# Substitutions in a nanobody against a lactose-specific IIA protein

The target is the lactose-specific IIA component of a Bacillota phosphotransferase system: MNDQEMDIFKIISAAGDSRGSAFEALRLARKGKFEEADAKMQEAKEKSIDAHDVQSKLITGEINGEKTETSLLMVHAQDHLMTSILARDLIEEMIGMLREQSEAKALH

The starting binder is a 116-residue nanobody: QLQLVESGGGLVQAGGSLRLSCTASGSTIAMGWFRQGPGKEREFVAYILGDGSSTIYADSVKGRFTISRDNAKNTLYLQMNSLKSEDTAVYYCAAEDADPSKRFVWGKGTRVTVSS

Co-folded model of the target and the binder:
């Protein structure tokens, strides 16, 4: 019960860290710092895996405690996880576009 | 980086009351209290979402503790009544930054000791 609640907060924390790293990567890429941006995207990916691992543990665990109160926290945590995954995926595409633009400019 | 500063901890007799405060340096979309007792793992106490309308409590504190927030002061509170010796712990504030590009944050904690 308390372990499940703390696992839920681990998802919130790891998802937030992943999202934060991805936005930092985007800011670096906008400045043309693509190697640093790639490093930050790798950090974002590692944190996303951490959050997904905890989510998988909770799904397979199935707990019969205070589900109504824990379920509200679980929904909140899932929102963070899904938005962090979407943000990372969108940012990856944006960095790709910025890189292509930078490469095209350098050829001319 | 969001900064969280807890205060209000101290020594109190069983049956007594304390009010904890946590001031955030910026806007949050959710905040909560966690605690770690002697020789125990950190555990959830209470959480408050959004504008303060959604609150969640651990079973062990329901009816005794009340979480609230003052958005004008960027401050989170925990009113602790009918304190028991098992409530002795370091109490940690935690928060979700309103900026989606920012990380989840923990405070340094404030100690509460409940004497028999």
């Amino acid at each position: 019960m308390n372990d499940q609640e703390m696992d839920i907060f681990k998802i919130i924390s790891a998802a937030g860290d992943s999202r934060g790293s991805a936005f930092e990567a985007l800011r670096l890429a906008r400045k043309g710092k693509f190697e640093e941006a790639d490093a930050k995207m790798q950090e974002a990916k590692e944190k996303s895996i951490d959050a997904h691992d905890v989510q998988s543990k909770l799904i397979t665990g199935e707990i019969n405690g205070e589900k109504t109160e824990t379920s509200l926290l679980m929904v909140h945590a899932q929102d963070h996880l899904m938005t962090s995954i979407l943000a990372r995926d969108l940012i990856e595409e944006m960095i790709g576009m910025l890189r292509e633009q930078s490469e095209a400019k350098a050829l001319h | 980086q969001l900064q969280l500063v807890e205060s209000g901890g101290g020594l109190v007799q069983a049956g007594g009351s304390l009010r904890l405060s946590c001031t955030a340096s910026g806007s949050t979309i959710a905040m909560g209290w966690f605690r770690q007792g002697p020789g125990k793992e950190r555990e959830f106490v209470a959480y408050i979402l959004g504008d303060g309308s959604s609150t969640i409590y651990a079973d062990s504190v329901k009816g005794r503790f009340t979480i609230s927030r003052d958005n004008a002061k960027n401050t989170l509170y925990l009113q602790m009544n009918s304190l028991k010796s098992e409530d002795t712990a370091v109490y940690y504030c935690a928060a979700e930054d309103a900026d989606p590009s920012k990380r989840f944050v923990w405070g340094k904690g404030t100690r509460v000791t409940v004497s028999s």

Numbering runs sequentially along each chain, not by an antibody scheme. All structures and outcomes here are model predictions, plausible but untested by experiment.

The target site is helical. M6, F9, I12, L72 and L73 offer hydrophobic surface near H76 and H80, while G16 and G20 leave an open stretch bordered by D17, R19, F23, E24 and R27. The starting nanobody covers target F9 with framework residues F34, F44 and Y47, and its CDR3 loop reaches the histidines and the charged border.

## P100V/K102G

The predicted affinity conferred by P100V/K102G falls far below that of the start. In the original CDR3, P100 makes a backbone hydrogen bond to target R19, and K102 grazes target G16. The variant cannot be placed reliably, so contacts cannot tell us which substitution is responsible. The start remains the current lead.

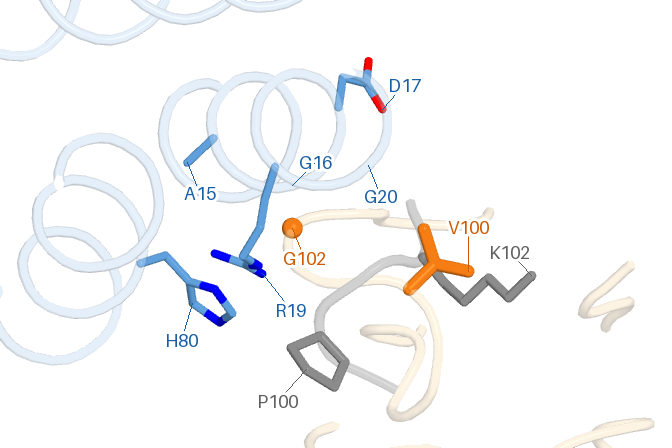
P100V/K102G laid onto the earlier pose near target G16, R19 and H80, with old side chains gray, new ones orange and target residues blue. Dashes in these pictures mark polar contacts in a single prediction; the text goes by what most predictions agree on, which may be fewer bonds.

## I29D/K102G

With I29D/K102G, modelled binding is greatly enhanced, and this becomes the current lead. G102 makes a backbone hydrogen bond to target H80, which binder E96 releases. Binder P100 replaces S101 against target F23, and binder F104 reaches target F9. Removing the lysine may let the loop settle closer. Position 29, in CDR1, has no persistent contact either way, but an indirect contribution remains possible.

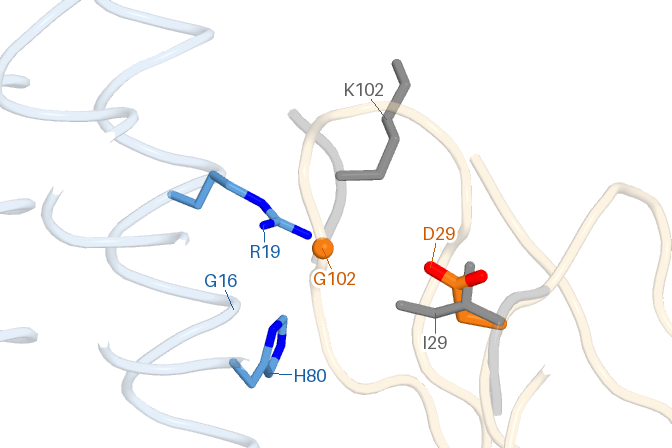
I29D/K102G, with the old binder laid onto the new pose, and target G16, R19 and H80.

## I56Y/R103E

Introduced into the current lead, I56Y/R103E produces a predicted loss in binding. Tyrosine at 56, just past CDR2, extends the contact with target L72 to L73. In CDR3, however, R103 gives up salt bridges to target D17 and E24, and the glutamate puts a like charge beside D17, the likelier problem.

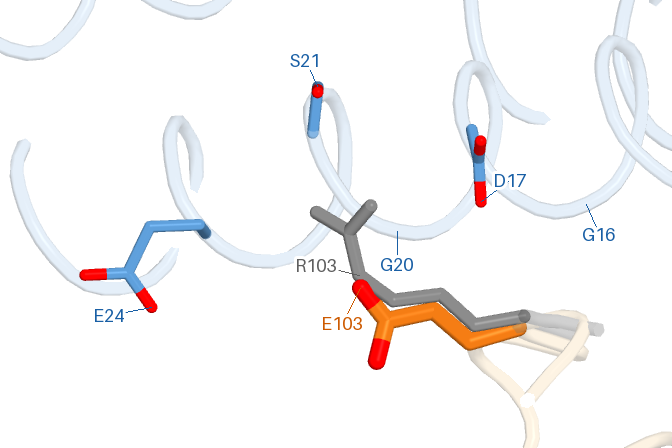
R103E beside target D17, G20 and E24.

## S54R/R103W

For S54R/R103W, the computed consequence is a large loss in binding. R54, in CDR2, rests on target L72, which serine only brushes, and binder D99 gains a salt bridge to target R27. Tryptophan still covers target D17 and G20 but cannot replace arginine's charge pairing, which probably outweighs those additions.

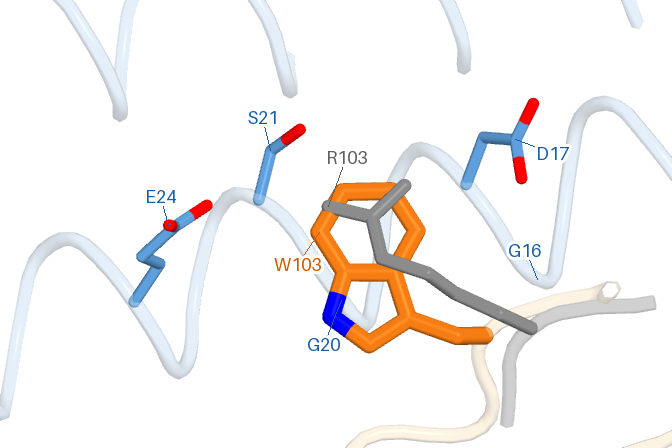
R103W with target D17, G20, S21 and E24.

## A30S/I56Y

Benchmarked against the current lead, A30S/I56Y ranks about equally for predicted binding. Either CDR1 side chain at 30 only skims target H76. Y56 again adds target L73, with no net benefit in this pairing, and neither substitution is kept.

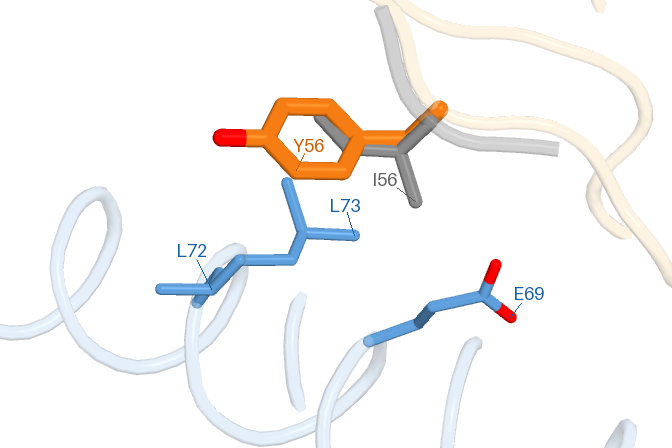
I56Y near target E69, L72 and L73.

## E96Y/R103Y

The affinity expected from E96Y/R103Y trails the current lead's by a wide margin, and no dependable pose emerges. The pair removes both the CDR3 carboxylate that hydrogen-bonds to target H76 and the arginine that pairs with target D17 and E24. Either loss could matter.

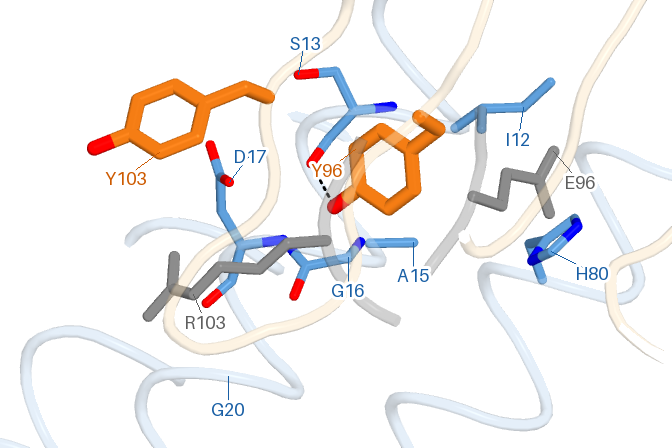
E96Y/R103Y among target I12, D17, G20 and H80.

## S101E/R103F

In the S101E/R103F variant, modelled binding is diminished. E101 keeps serine's main-chain hydrogen bond with target G20 and adds contact with target F23 and a salt bridge to R27. F103 lies over target D17, G20 and E24, but its neutral ring leaves those acids without their partner, a cost the new bridge apparently cannot repay.

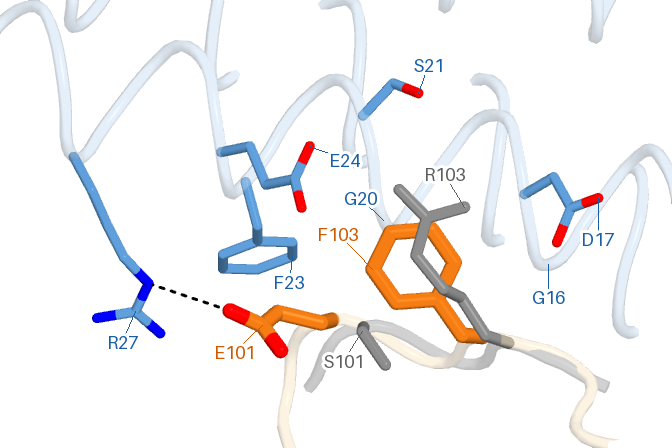
S101E/R103F alongside target D17, F23, E24 and R27.

## P100L/R103W

Placing P100L/R103W in the current lead lowers predicted binding. Leucine preserves proline's backbone hydrogen bond to target R19 and its contact with F23. Tryptophan again trades salt bridges for packing, while binder I56 and F104 slip off target L72 and F9, respectively. The missing charge is a reasonable suspect, though it is not isolated.

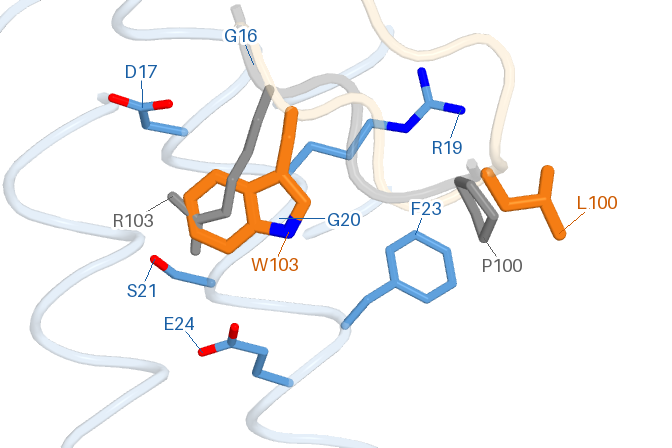
P100L/R103W with target D17, R19, F23 and E24.

## I56Y/S101G

The computed effect of I56Y/S101G is a gain in binding, making this the current lead. Y56 spans target L72 and L73, while G101 loses serine's main-chain bond to target G20. The loop rearranges: G102 takes over from P100 in bonding to target R19, and E96 regains target H80. Since A30S/I56Y is neutral, glycine's flexibility may be helping, alone or together with the tyrosine.

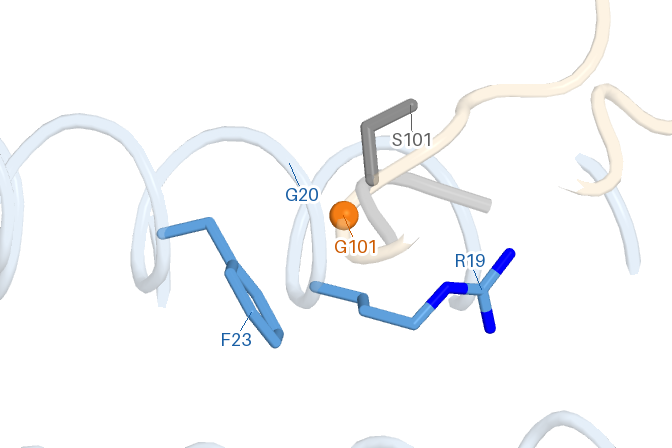
S101G next to target R19, G20 and F23.

## Y47L/G102S

Against the current lead, Y47L/G102S ranks far lower for predicted binding and yields no trustworthy pose. In the lead, framework Y47 sits against target F9 and L73, and the G102 backbone bonds to target R19. Leucine may fill the aromatic ring's place poorly, or serine may hinder the loop's conformation.

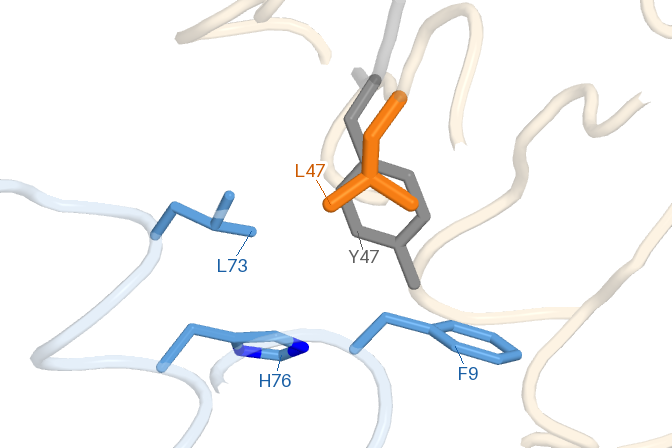
Y47L facing target F9, L73 and H76.

## G101D/R103K

The modelled affinity of G101D/R103K trails that of the current lead. D101 turns glycine's glancing contacts into packing on target F23 and a salt bridge to R27. Lysine stays against target D17 and G20 but loses arginine's salt bridges and its hydrogen bond to the D17 backbone. This suggests that the guanidinium group's reach and shape matter as well as its charge.

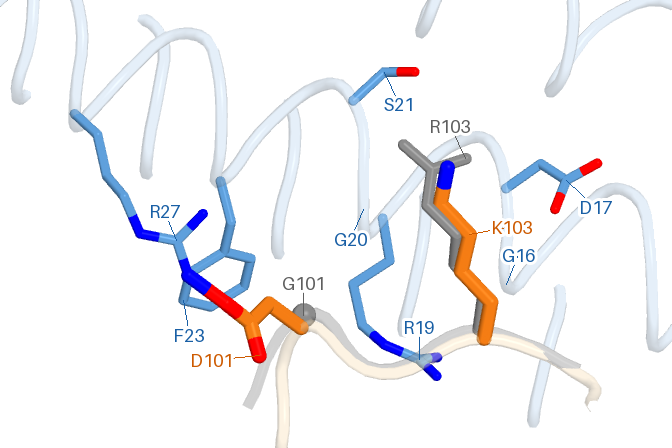
G101D/R103K beside target D17, G20, F23 and R27.

## E96R/G102L

With E96R/G102L, expected binding is sharply diminished, and the binder's placement is uncertain. Arginine puts a long cation where glutamate hydrogen-bonds to target H76 and H80, while leucine adds bulk where glycine approaches target R19. Either could unseat CDR3.

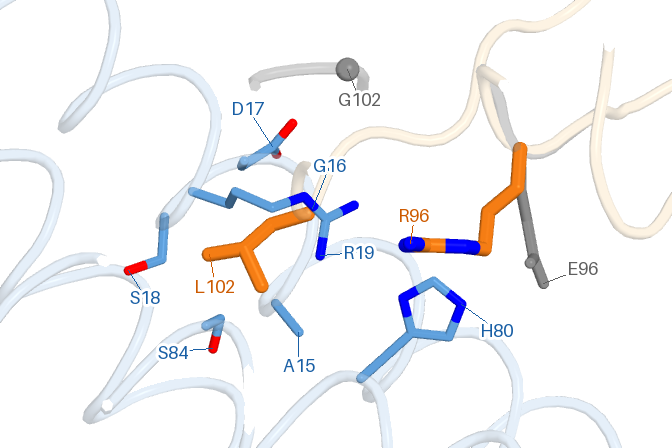
E96R/G102L laid onto the earlier pose near target G16, R19 and H80.

## Y56N/G101K

Introducing Y56N/G101K produces a large predicted loss in binding. Asparagine is small and polar for the surface of target L72 and L73 that tyrosine covers, and lysine could bring positive charge near target R19. Without a reliable pose, both explanations are conjecture.

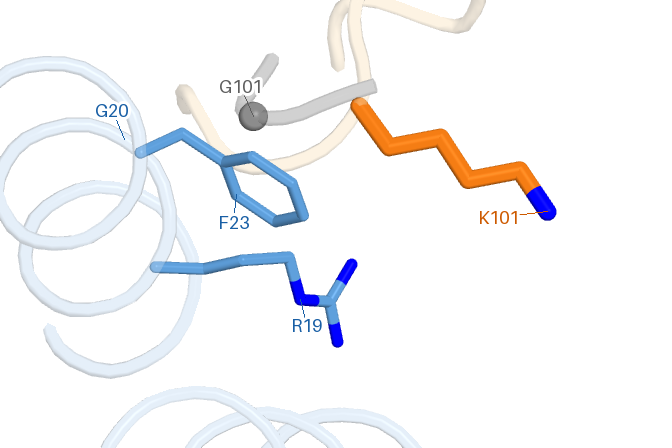
G101K near target R19, G20 and F23.

## Y47I/E96N

For Y47I/E96N, the computed result is a steep drop in binding, again with no well-defined complex. Isoleucine removes the ring lying on target F9 and L73. Asparagine, shorter than glutamate and uncharged, may fail to engage target H76 and H80. Their contributions cannot be separated.

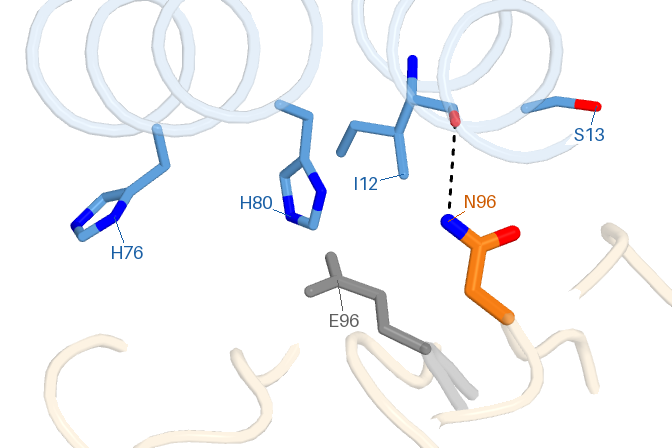
E96N with target I12, H76 and H80.

## R103E/F104L

Compared with the current lead, R103E/F104L ranks far lower for modelled binding. Glutamate replaces arginine's salt bridges with a like charge near target D17. Leucine keeps phenylalanine's contact with target S13 but loses I12, and binder G102 no longer bonds to target R19. Repulsion and poorer packing probably compound each other.

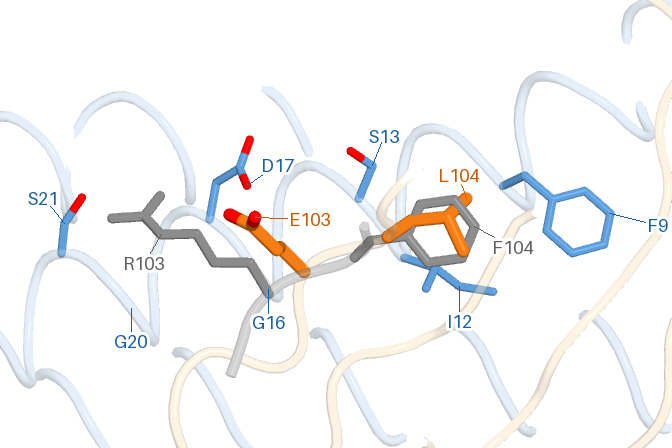
R103E/F104L among target F9, I12, S13 and D17.

## G101S/G102L

The affinity predicted for G101S/G102L falls short of the current lead's. Serine, like glycine, makes only glancing contacts. Leucine fits against target R19 and H80, but glycine's backbone bond to R19 disappears, as does binder R103's bond to the target D17 backbone. The loop seems able to accommodate bulk here, at the expense of hydrogen bonding.

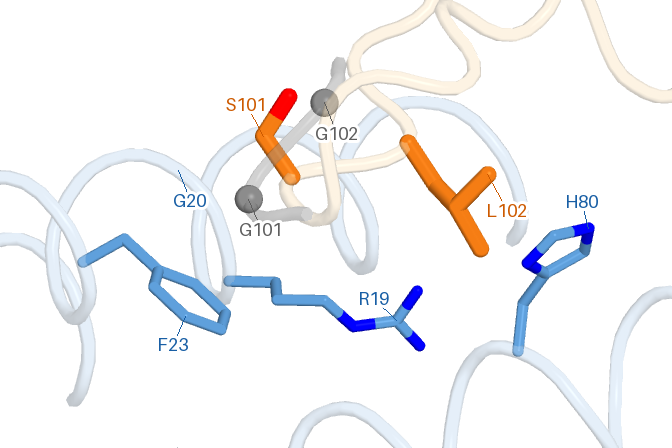
G101S/G102L alongside target R19, G20, F23 and H80.

## I29D/I56Y/S101G/K102G

The best design of the series carries I29D/I56Y/S101G/K102G. Its predicted binding is far better than the start's, and its interface is modelled with moderate confidence.

Its sequence is: QLQLVESGGGLVQAGGSLRLSCTASGSTDAMGWFRQGPGKEREFVAYILGDGSSTYYADSVKGRFTISRDNAKNTLYLQMNSLKSEDTAVYYCAAEDADPGGRFVWGKGTRVTVSS

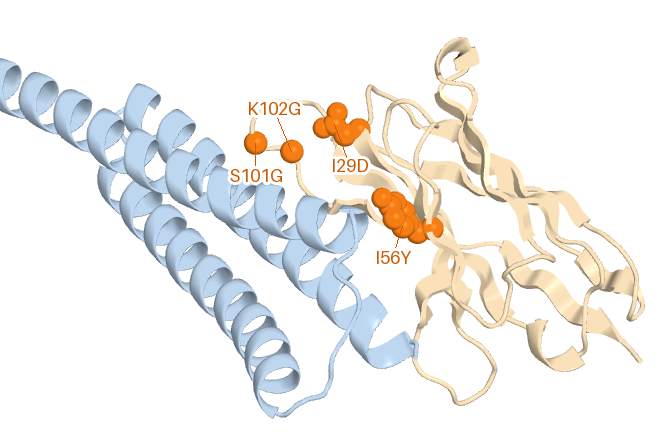
The whole final complex, with the target pale blue, the binder pale orange and the side chains that differ from the start as orange spheres.

## What this target wants from a binder

The predictions favor aromatic cover for the hydrophobic surface: binder F34, F44 and Y47 around target F9, and binder F104 on target I12 and S13. Tyrosine at binder position 56 suits target L72 and L73, although its benefit alone is unproven.

In CDR3, they favor glutamate at 96 for target H76 and H80, and arginine at 103 for target D17 and E24. Between these, P100 rests on target F23, and glycines at 101 and 102 probably let the backbone follow the helix closely.

Because substitutions come in pairs, individual assignments remain inferences. Still, every variant replacing binder Y47, E96 or R103 is predicted to bind less well, even with lysine at 103. The models argue against acid beside target D17, against side chains at binder position 102, and against giving up the arginine's salt bridges for one to target R27.